# Fitting a nanobody to a bacterial SCP2 domain

The nanobody covers a patch of a bacterial SCP2 domain-containing protein where a strand turns through a short loop into a largely hydrophobic helix, with another helix and loop alongside.

Target sequence: MRLSILLFFIYQVLWIASRVNTRFKAFIRKAKVRLMIKTADGRHARLFVFDQGRVSTATGPDHDFDAALVWQDPGTAVSVMLKRSQEAVFYAAAEGKLKVEGMSVYALWFDEAVKQAM

Starting nanobody: DVQLVESGGGLVQPGGSLRLSCAASGRTFSNYVYGWFRQAPGKAREFVVAISNKGDFLDAVSLEGRFTISRDNAKNTVYLQINSLRPEDTAVYYCASERPRRRGRSYSAPFLPYWGQGTLVTVSS

Here is the predicted structure of the unmutated complex.
Amino acid sequence: MRLSILLFFIYQVLWIASRVNTRFKAFIRKAKVRLMIKTADGRHARLFVFDQGRVSTATGPDHDFDAALVWQDPGTAVSVMLKRSQEAVFYAAAEGKLKVEGMSVYALWFDEAVKQAM
Amino acid sequence: DVQLVESGGGLVQPGGSLRLSCAASGRTFSNYVYGWFRQAPGKAREFVVAISNKGDFLDAVSLEGRFTISRDNAKNTVYLQINSLRPEDTAVYYCASERPRRRGRSYSAPFLPYWGQGTLVTVSS
Repeated sequence: MRLSILLFFIYQVLWIASRVNTRFKAFIRKAKVRLMIKTADGRHARLFVFDQGRVSTATGPDHDFDAALVWQDPGTAVSVMLKRSQEAVFYAAAEGKLKVEGMSVYALWFDEAVKQAM
Repeated sequence: DVQLVESGGGLVQPGGSLRLSCAASGRTFSNYVYGWFRQAPGKAREFVVAISNKGDFLDAVSLEGRFTISRDNAKNTVYLQINSLRPEDTAVYYCASERPRRRGRSYSAPFLPYWGQGTLVTVSS
């Protein structure tokens, strides 16, 4: 599975949940979060935007963000994210395969949002 | 950097309320992000709520708005108000913090470098 396809799929899940899932709507109602997921070489980048109940997205690395998850390469990103395991993400970070720019609490929030939308 | 000390935990009845405090020491209190986390016995630590250096709030979905974070910069203190307490809220509650990082700077580990020692909240079953 290509990273760009996985990120678009995650966006679609979040957007659908924002429209039809009452509990998820309540979760994102007050949130102002811009979370970038990108690769270190800059070839893959997607911004996820939560703005007080609205979910949107943009591609490319040239967007402002509150936090960015920077994966060493797309294969590692897909492999770890498909595990759906916070421990796998922390282990990848400890190994240097995942780095965080900005404020990491936004990444933790985003992980919770994805869990709740699925 | 910053040192964090939690207080205000204790034994409470279901449906009750409790206010936890996190005293922060450091030169840049207002510039830091603060969050509350909790760990129930035998379970993984989970995110509860945070407040950014810009004043934005981040809530965990499963908490249904029962948890409210606030900060008092004059007292260098962050608070967690817990309402409608349930037995499943029983946990050690931790305050954690990080400073904003410039672009291109990476986190070595863990994601949040500053943690308090925790305060125990017990909700009777």

All structures and binding outcomes here are computed from modelled interfaces, not measured. Numbering is sequential along each chain and follows no antibody scheme. Each variant is built from, and compared with, the best design so far, called the incumbent.

## CDR2 and CDR3 along the strand and helix

Does E98G+R105K+S106R make the association less stable?

Result: Yes, it is predicted to be far less stable. In the incumbent, binder Glu98 hydrogen-bonds to target Ser104 and the backbone of Ser104 and Val105. Binder Ser106 rests against target Lys99, while Arg105 only grazes that strand. The variant cannot be placed reliably, so its contacts are unknown.

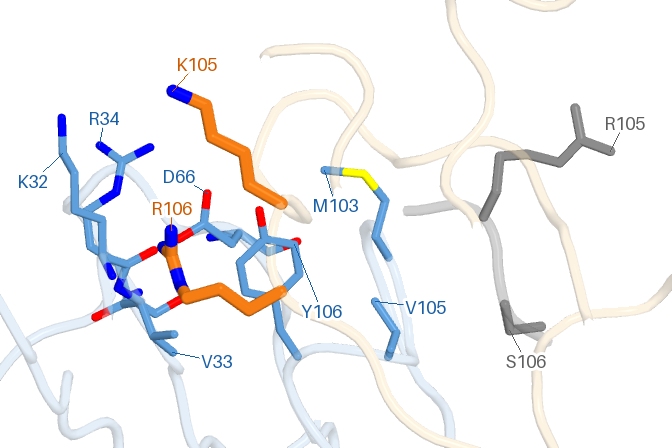
S106R and R105K overlaid on the earlier pose, with old side chains gray, new ones orange and target residues, including Met103, Val105 and Tyr106, blue. Here and below, any dashes link polar atoms that lie close in one sampled model; some don't hold up in repeat predictions, and the text doesn't count them.

Does D59V+E98G+R105Y lose or gain affinity?

Result: It loses a great deal of predicted affinity. Binder Asp59 normally makes a backbone hydrogen bond to target Trp109. No dependable pose emerges, but glycine again removes the hydrogen-bonding side chain of Glu98, a plausible cost.

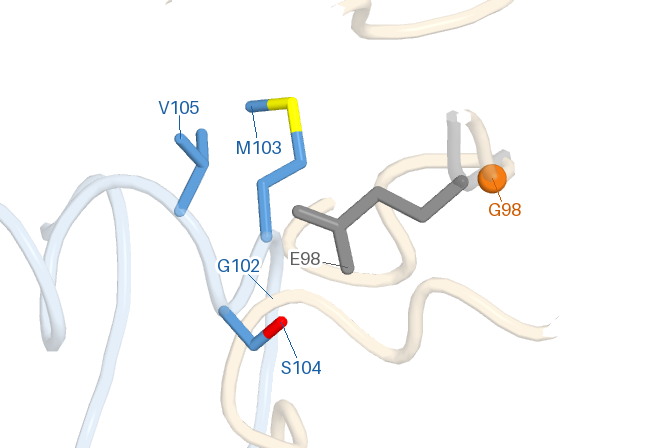
E98G overlaid on the earlier pose, beside target Gly102 through Val105.

Should A50S+L58R+L112W go forward into affinity maturation?

Result: No, it is predicted to undermine binding severely. Binder Leu58 lies against target Val105, Tyr106 and Trp109, and binder Ala50 and Leu112 brush the same helix. A charged arginine may suit that greasy surface poorly, though the variant's placement is uncertain.

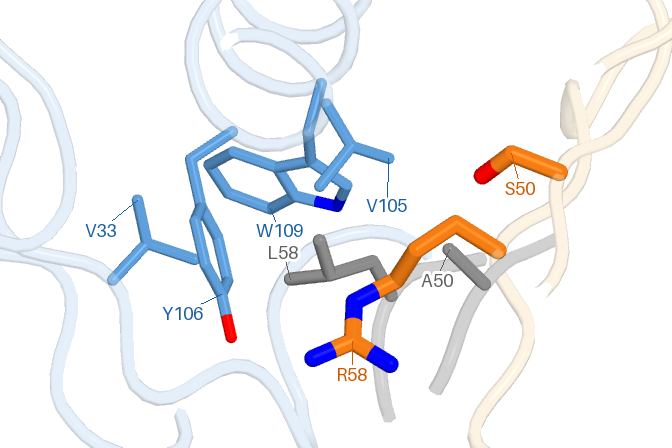
L58R and A50S with target Val33, Val105, Tyr106 and Trp109.

Is the nanobody a worse binder after F57L+Y107R+L112T?

Result: Yes, it is expected to bind far worse. Binder Phe57 has no lasting target contact, whereas Tyr107 pairs backbone to backbone with target Val100. Arginine could in principle keep that bond, and without a trustworthy pose the loss goes unexplained.

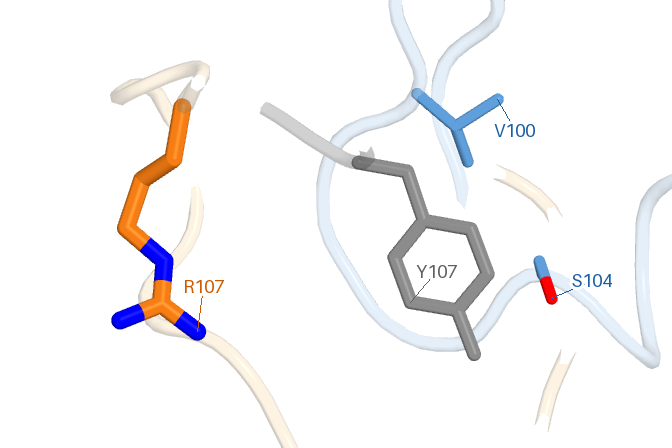
Y107R overlaid on the earlier pose, near target Val100 and Ser104.

Does D56F+D59E+L112H destabilize the complex?

Result: Yes, modelled stability falls sharply. Binder Asp56, which skims target Lys32 and Tyr106, becomes a bulky aromatic, Asp59 lengthens and Leu112 turns more polar. No settled structure shows which substitution matters.

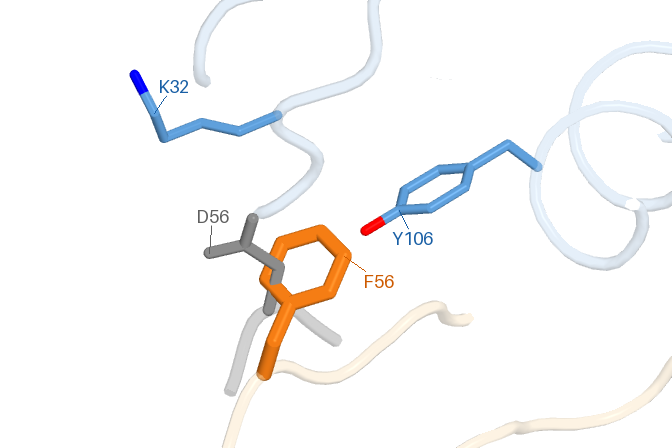
D56F with target Lys32 and Tyr106.

Does affinity rise or fall with R105I+Y107I+L112T?

Result: Predicted affinity falls steeply. Branched isoleucines enter the part of CDR3 beside target Val100 and Glu101, and the binding geometry becomes uncertain. As before, replacing binder Tyr107 comes together with L112T, so their effects cannot be separated.

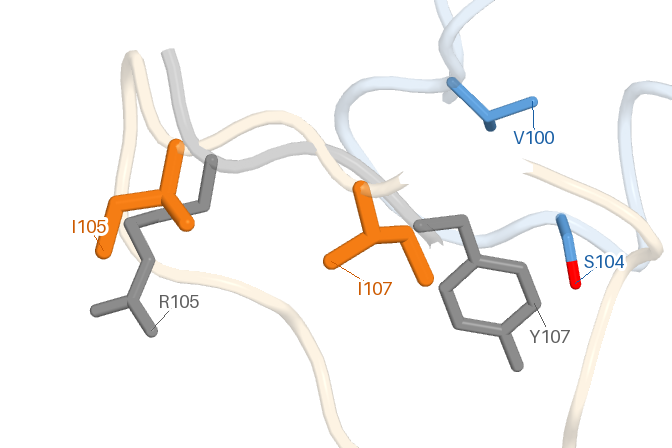
Y107I and R105I with target Val100 and Ser104.

## Around the start of the helix

Is L58M+E98Q+R101L worth carrying forward?

Result: No, computed binding is much weaker. In the incumbent, binder Arg101 leans on target Val100, and binder Glu98 meets the start of the helix, where exposed backbone amides generally welcome a negative charge. Glutamine lacks that charge, which may contribute, although no reliable pose confirms it.

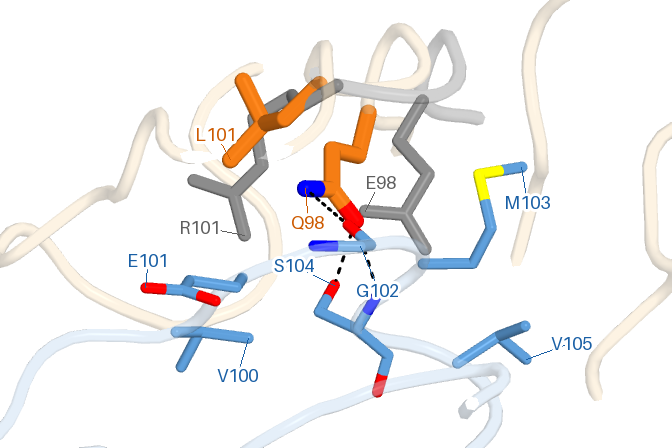
E98Q and R101L with target Val100 through Val105.

Does the nanobody bind worse with N53M+E98S+G104K?

Result: Yes, far worse in the prediction. Binder Asn53 and Gly104 lightly touch target Met103 and Glu101, respectively. The new contacts are unresolved, but serine may be too short to replace the hydrogen bonds of Glu98.

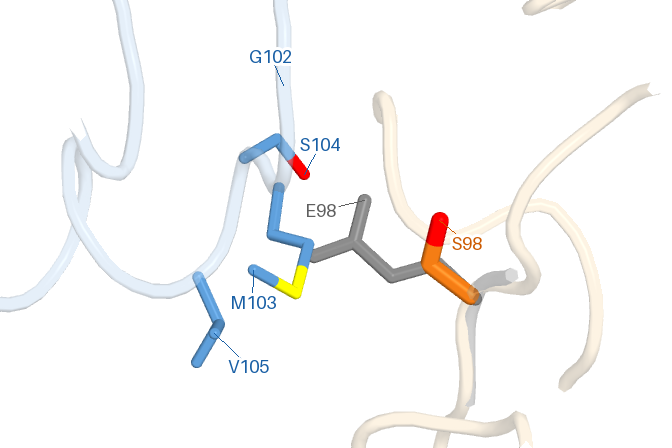
E98S overlaid on the earlier pose, beside target Gly102 through Val105.

Does D59G+E98D+R103I loosen the association?

Result: Yes, it is predicted to loosen greatly. Aspartate keeps the charge of Glu98 but shortens its reach, and isoleucine cannot reproduce the salt bridge from binder Arg103 to target Asp64. With no convincing pose these remain possible causes, and the starting design is still the incumbent.

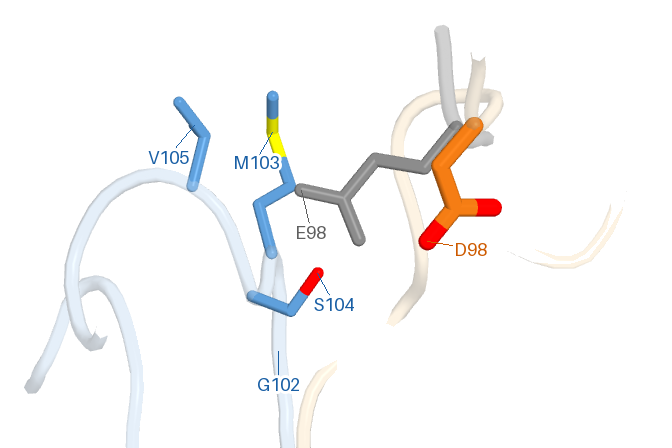
E98D with target Gly102 through Val105.

## The flanking loop and neighbouring helix

Does S52T+R103Q+R105E lose or gain affinity?

Result: It gains predicted affinity and becomes the incumbent. Binder Thr52 stays against target Tyr106 without serine's hydrogen bond. Binder Gln103 gives up arginine's contacts with target His63, Asp64 and Phe65, salt bridge included, and binder Glu105 only brushes target Glu101.

Elsewhere, binder Leu112 settles onto target Val105. The contacts explain little of the gain, though reducing the positive charge of an arginine-rich CDR3 may help the loop sit comfortably.

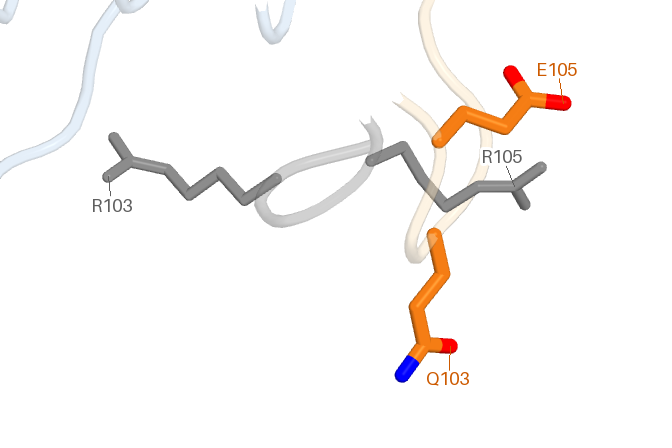
R103Q and R105E, with the old binder overlaid on the new pose and no target residue close enough to draw.

Should T28D+L58V+P110Y go into affinity maturation?

Result: Yes, it is predicted to boost binding, and all three substitutions carry forward. Where binder Pro110 hardly reaches target Phe90, tyrosine nestles among target Leu69, Val89, Leu98 and Leu108. It also hydrogen-bonds to Asp111 and, through its backbone, to Ser104.

Filling this hydrophobic hollow is a likely benefit, though it is not tested alone. Binder Val58 keeps leucine's partners, Asp28 makes no stable contact, and Thr52 picks up target Met103. Binder Lys54 loses both a salt bridge to target Asp66 and a like-charge approach to Arg34.

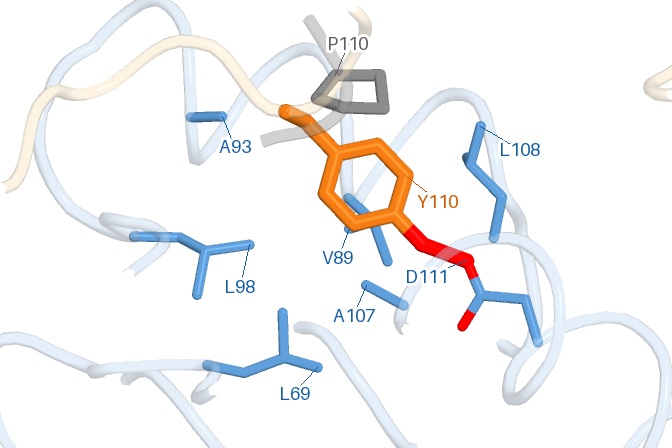
P110Y among target residues including Leu69, Val89, Leu98, Leu108 and Asp111.

## The turn at target Gly102 and Met103

Is the nanobody a worse binder after T52I+R101F?

Result: Yes, modelled binding is far worse. In this incumbent, binder Arg101 lies along target Val100 and Glu101 and hydrogen-bonds to Ser104 and the backbone of Val100 and Gly102. Phenylalanine offers only nonpolar contact with Gly102 and Met103, probably a poor exchange. Binder Ile52 also trades target Met103 for Val105, and binder Pro100 loses its hold on Met103.

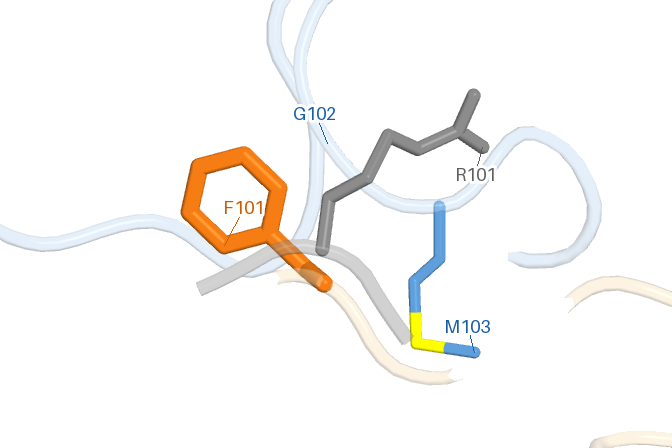
R101F beside target Gly102 and Met103, with the old binder overlaid on the new pose.

Does F57I+P100A make the association less stable?

Result: No, it is predicted to be far more stable, making this the incumbent. Binder position 57 has no persistent contact before or after, and Ala100 touches target Met103 less than proline does.

The new bonds appear nearby: binder Gln103 reaches the backbone of target Phe65, and binder Glu105 pairs backbones with target Gly102. Binder Arg101 gives up that pairing and its close fit along the strand. Removing proline may let CDR3 rearrange, but F57I could contribute too.

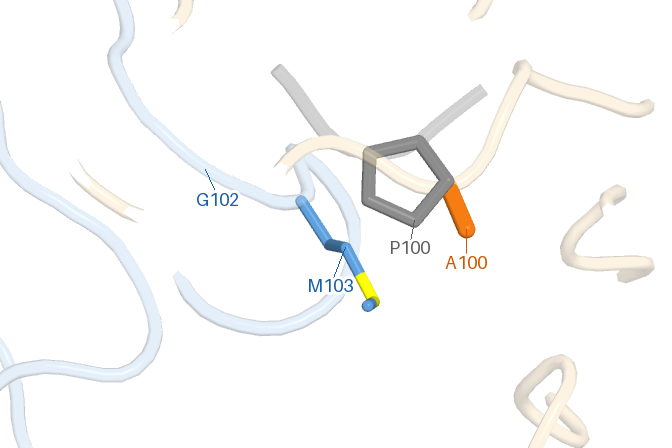
P100A with target Gly102 and Met103.

## The hydrophobic helix faces

Does D59Y+Y110W raise or lower affinity?

Result: It lowers predicted affinity. Binder Tyr59 retains the backbone bond to target Trp109. Compared with the incumbent's tyrosine, binder Trp110 adds contact with target Ala93, Leu98, Ala107 and Asp111 while leaving Gln86. However, binder Arg101 loses its hydrogen bonds to target Gly102 and Ser104, and binder Phe111 leaves target Leu108. The larger ring may gain its contacts at its neighbours' expense.

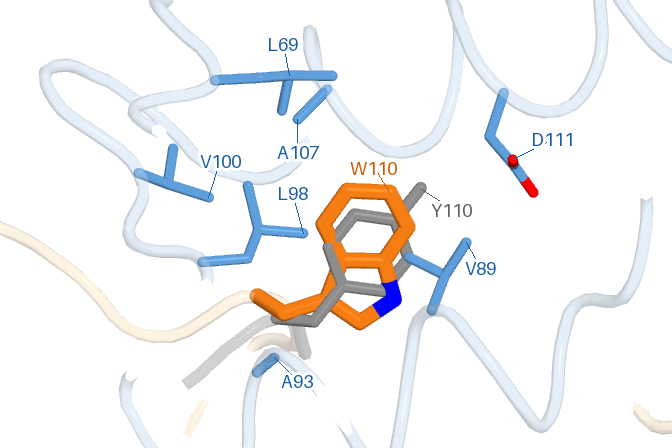
Y110W among target residues including Leu69, Val89, Ala93, Leu98 and Asp111.

Should V33F+F111T+L112K be carried forward?

Result: No, it is expected to weaken binding drastically. Binder Val33 rests on target Met103 and Val105, Phe111 on target Gln86, Phe90 and Leu108, and Leu112 on target Val105. Added bulk, a lost ring and a new charge could each disturb this mostly nonpolar fit, and no reliable pose distinguishes them.

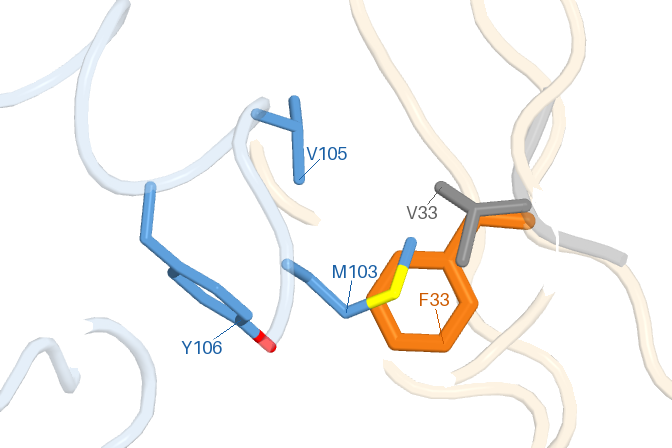
V33F with target Met103, Val105 and Tyr106.

Does the nanobody bind worse after A50V+N53W+R101S?

Result: Yes, predicted binding is much worse. Binder Trp53 gains contact with target Met103, but Val50 sits more loosely on target Val105 than alanine does, and Ser101 loses arginine's hydrogen bonds to the turn and helix. Binder Thr52 leaves target Met103 and Tyr106, while binder Phe47 moves from target Trp109 to Glu112. This suggests a shifted interface whose new contacts fail to compensate.

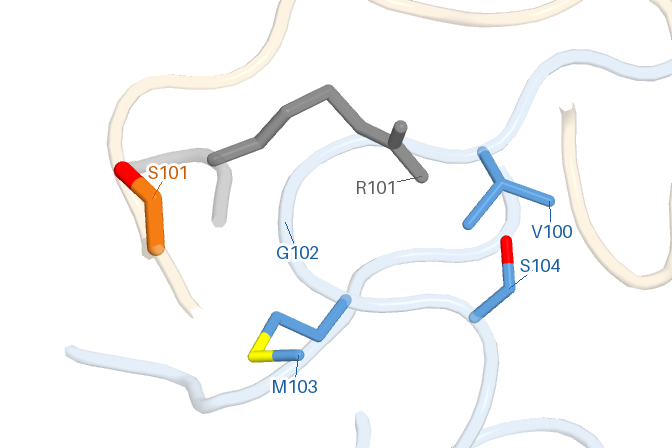
R101S with target Val100, Gly102, Met103 and Ser104.

## The whole interface

The best design carries T28D+S52T+F57I+L58V+P100A+R103Q+R105E+P110Y. It has a confidently modelled interface and is predicted to bind far better than the start.

Final nanobody: DVQLVESGGGLVQPGGSLRLSCAASGRDFSNYVYGWFRQAPGKAREFVVAITNKGDIVDAVSLEGRFTISRDNAKNTVYLQINSLRPEDTAVYYCASERARRQGESYSAYFLPYWGQGTLVTVSS

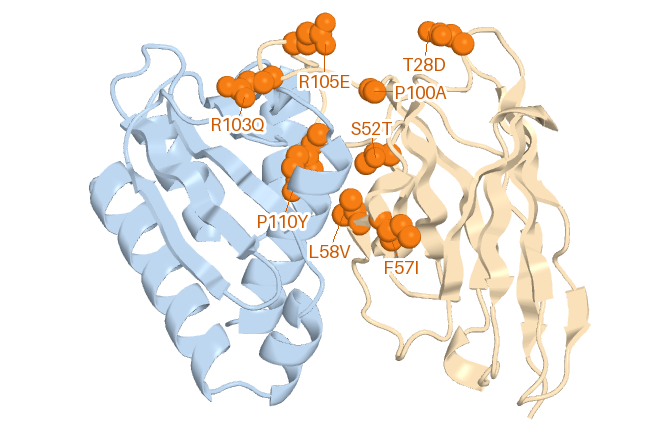
The final complex, with the target pale blue, the binder pale orange and side chains that differ from the start as orange spheres.

The predictions favor nonpolar cover for target Met103, Val105, Tyr106, Leu108 and Trp109, supplied by binder Val33, Phe37, Phe47, Ala50, Thr52, Val58 and Leu112. They also favor the aromatic binder residues Tyr110 and Phe111 between the helices.

At the target's strand and turn, they favor hydrogen bonds from the side chains of binder Glu98 and Arg101 and the backbones of Glu105 and Tyr107. The preferred CDR3 has a small Ala100, a neutral Gln103 and less positive charge overall.

Because substitutions always come in groups, the cautions are inferences. The predictions argue against replacing binder Glu98, Arg101 or Tyr107, putting charged or polar side chains at 58, 111 or 112, and enlarging 33 or going beyond tyrosine at 110.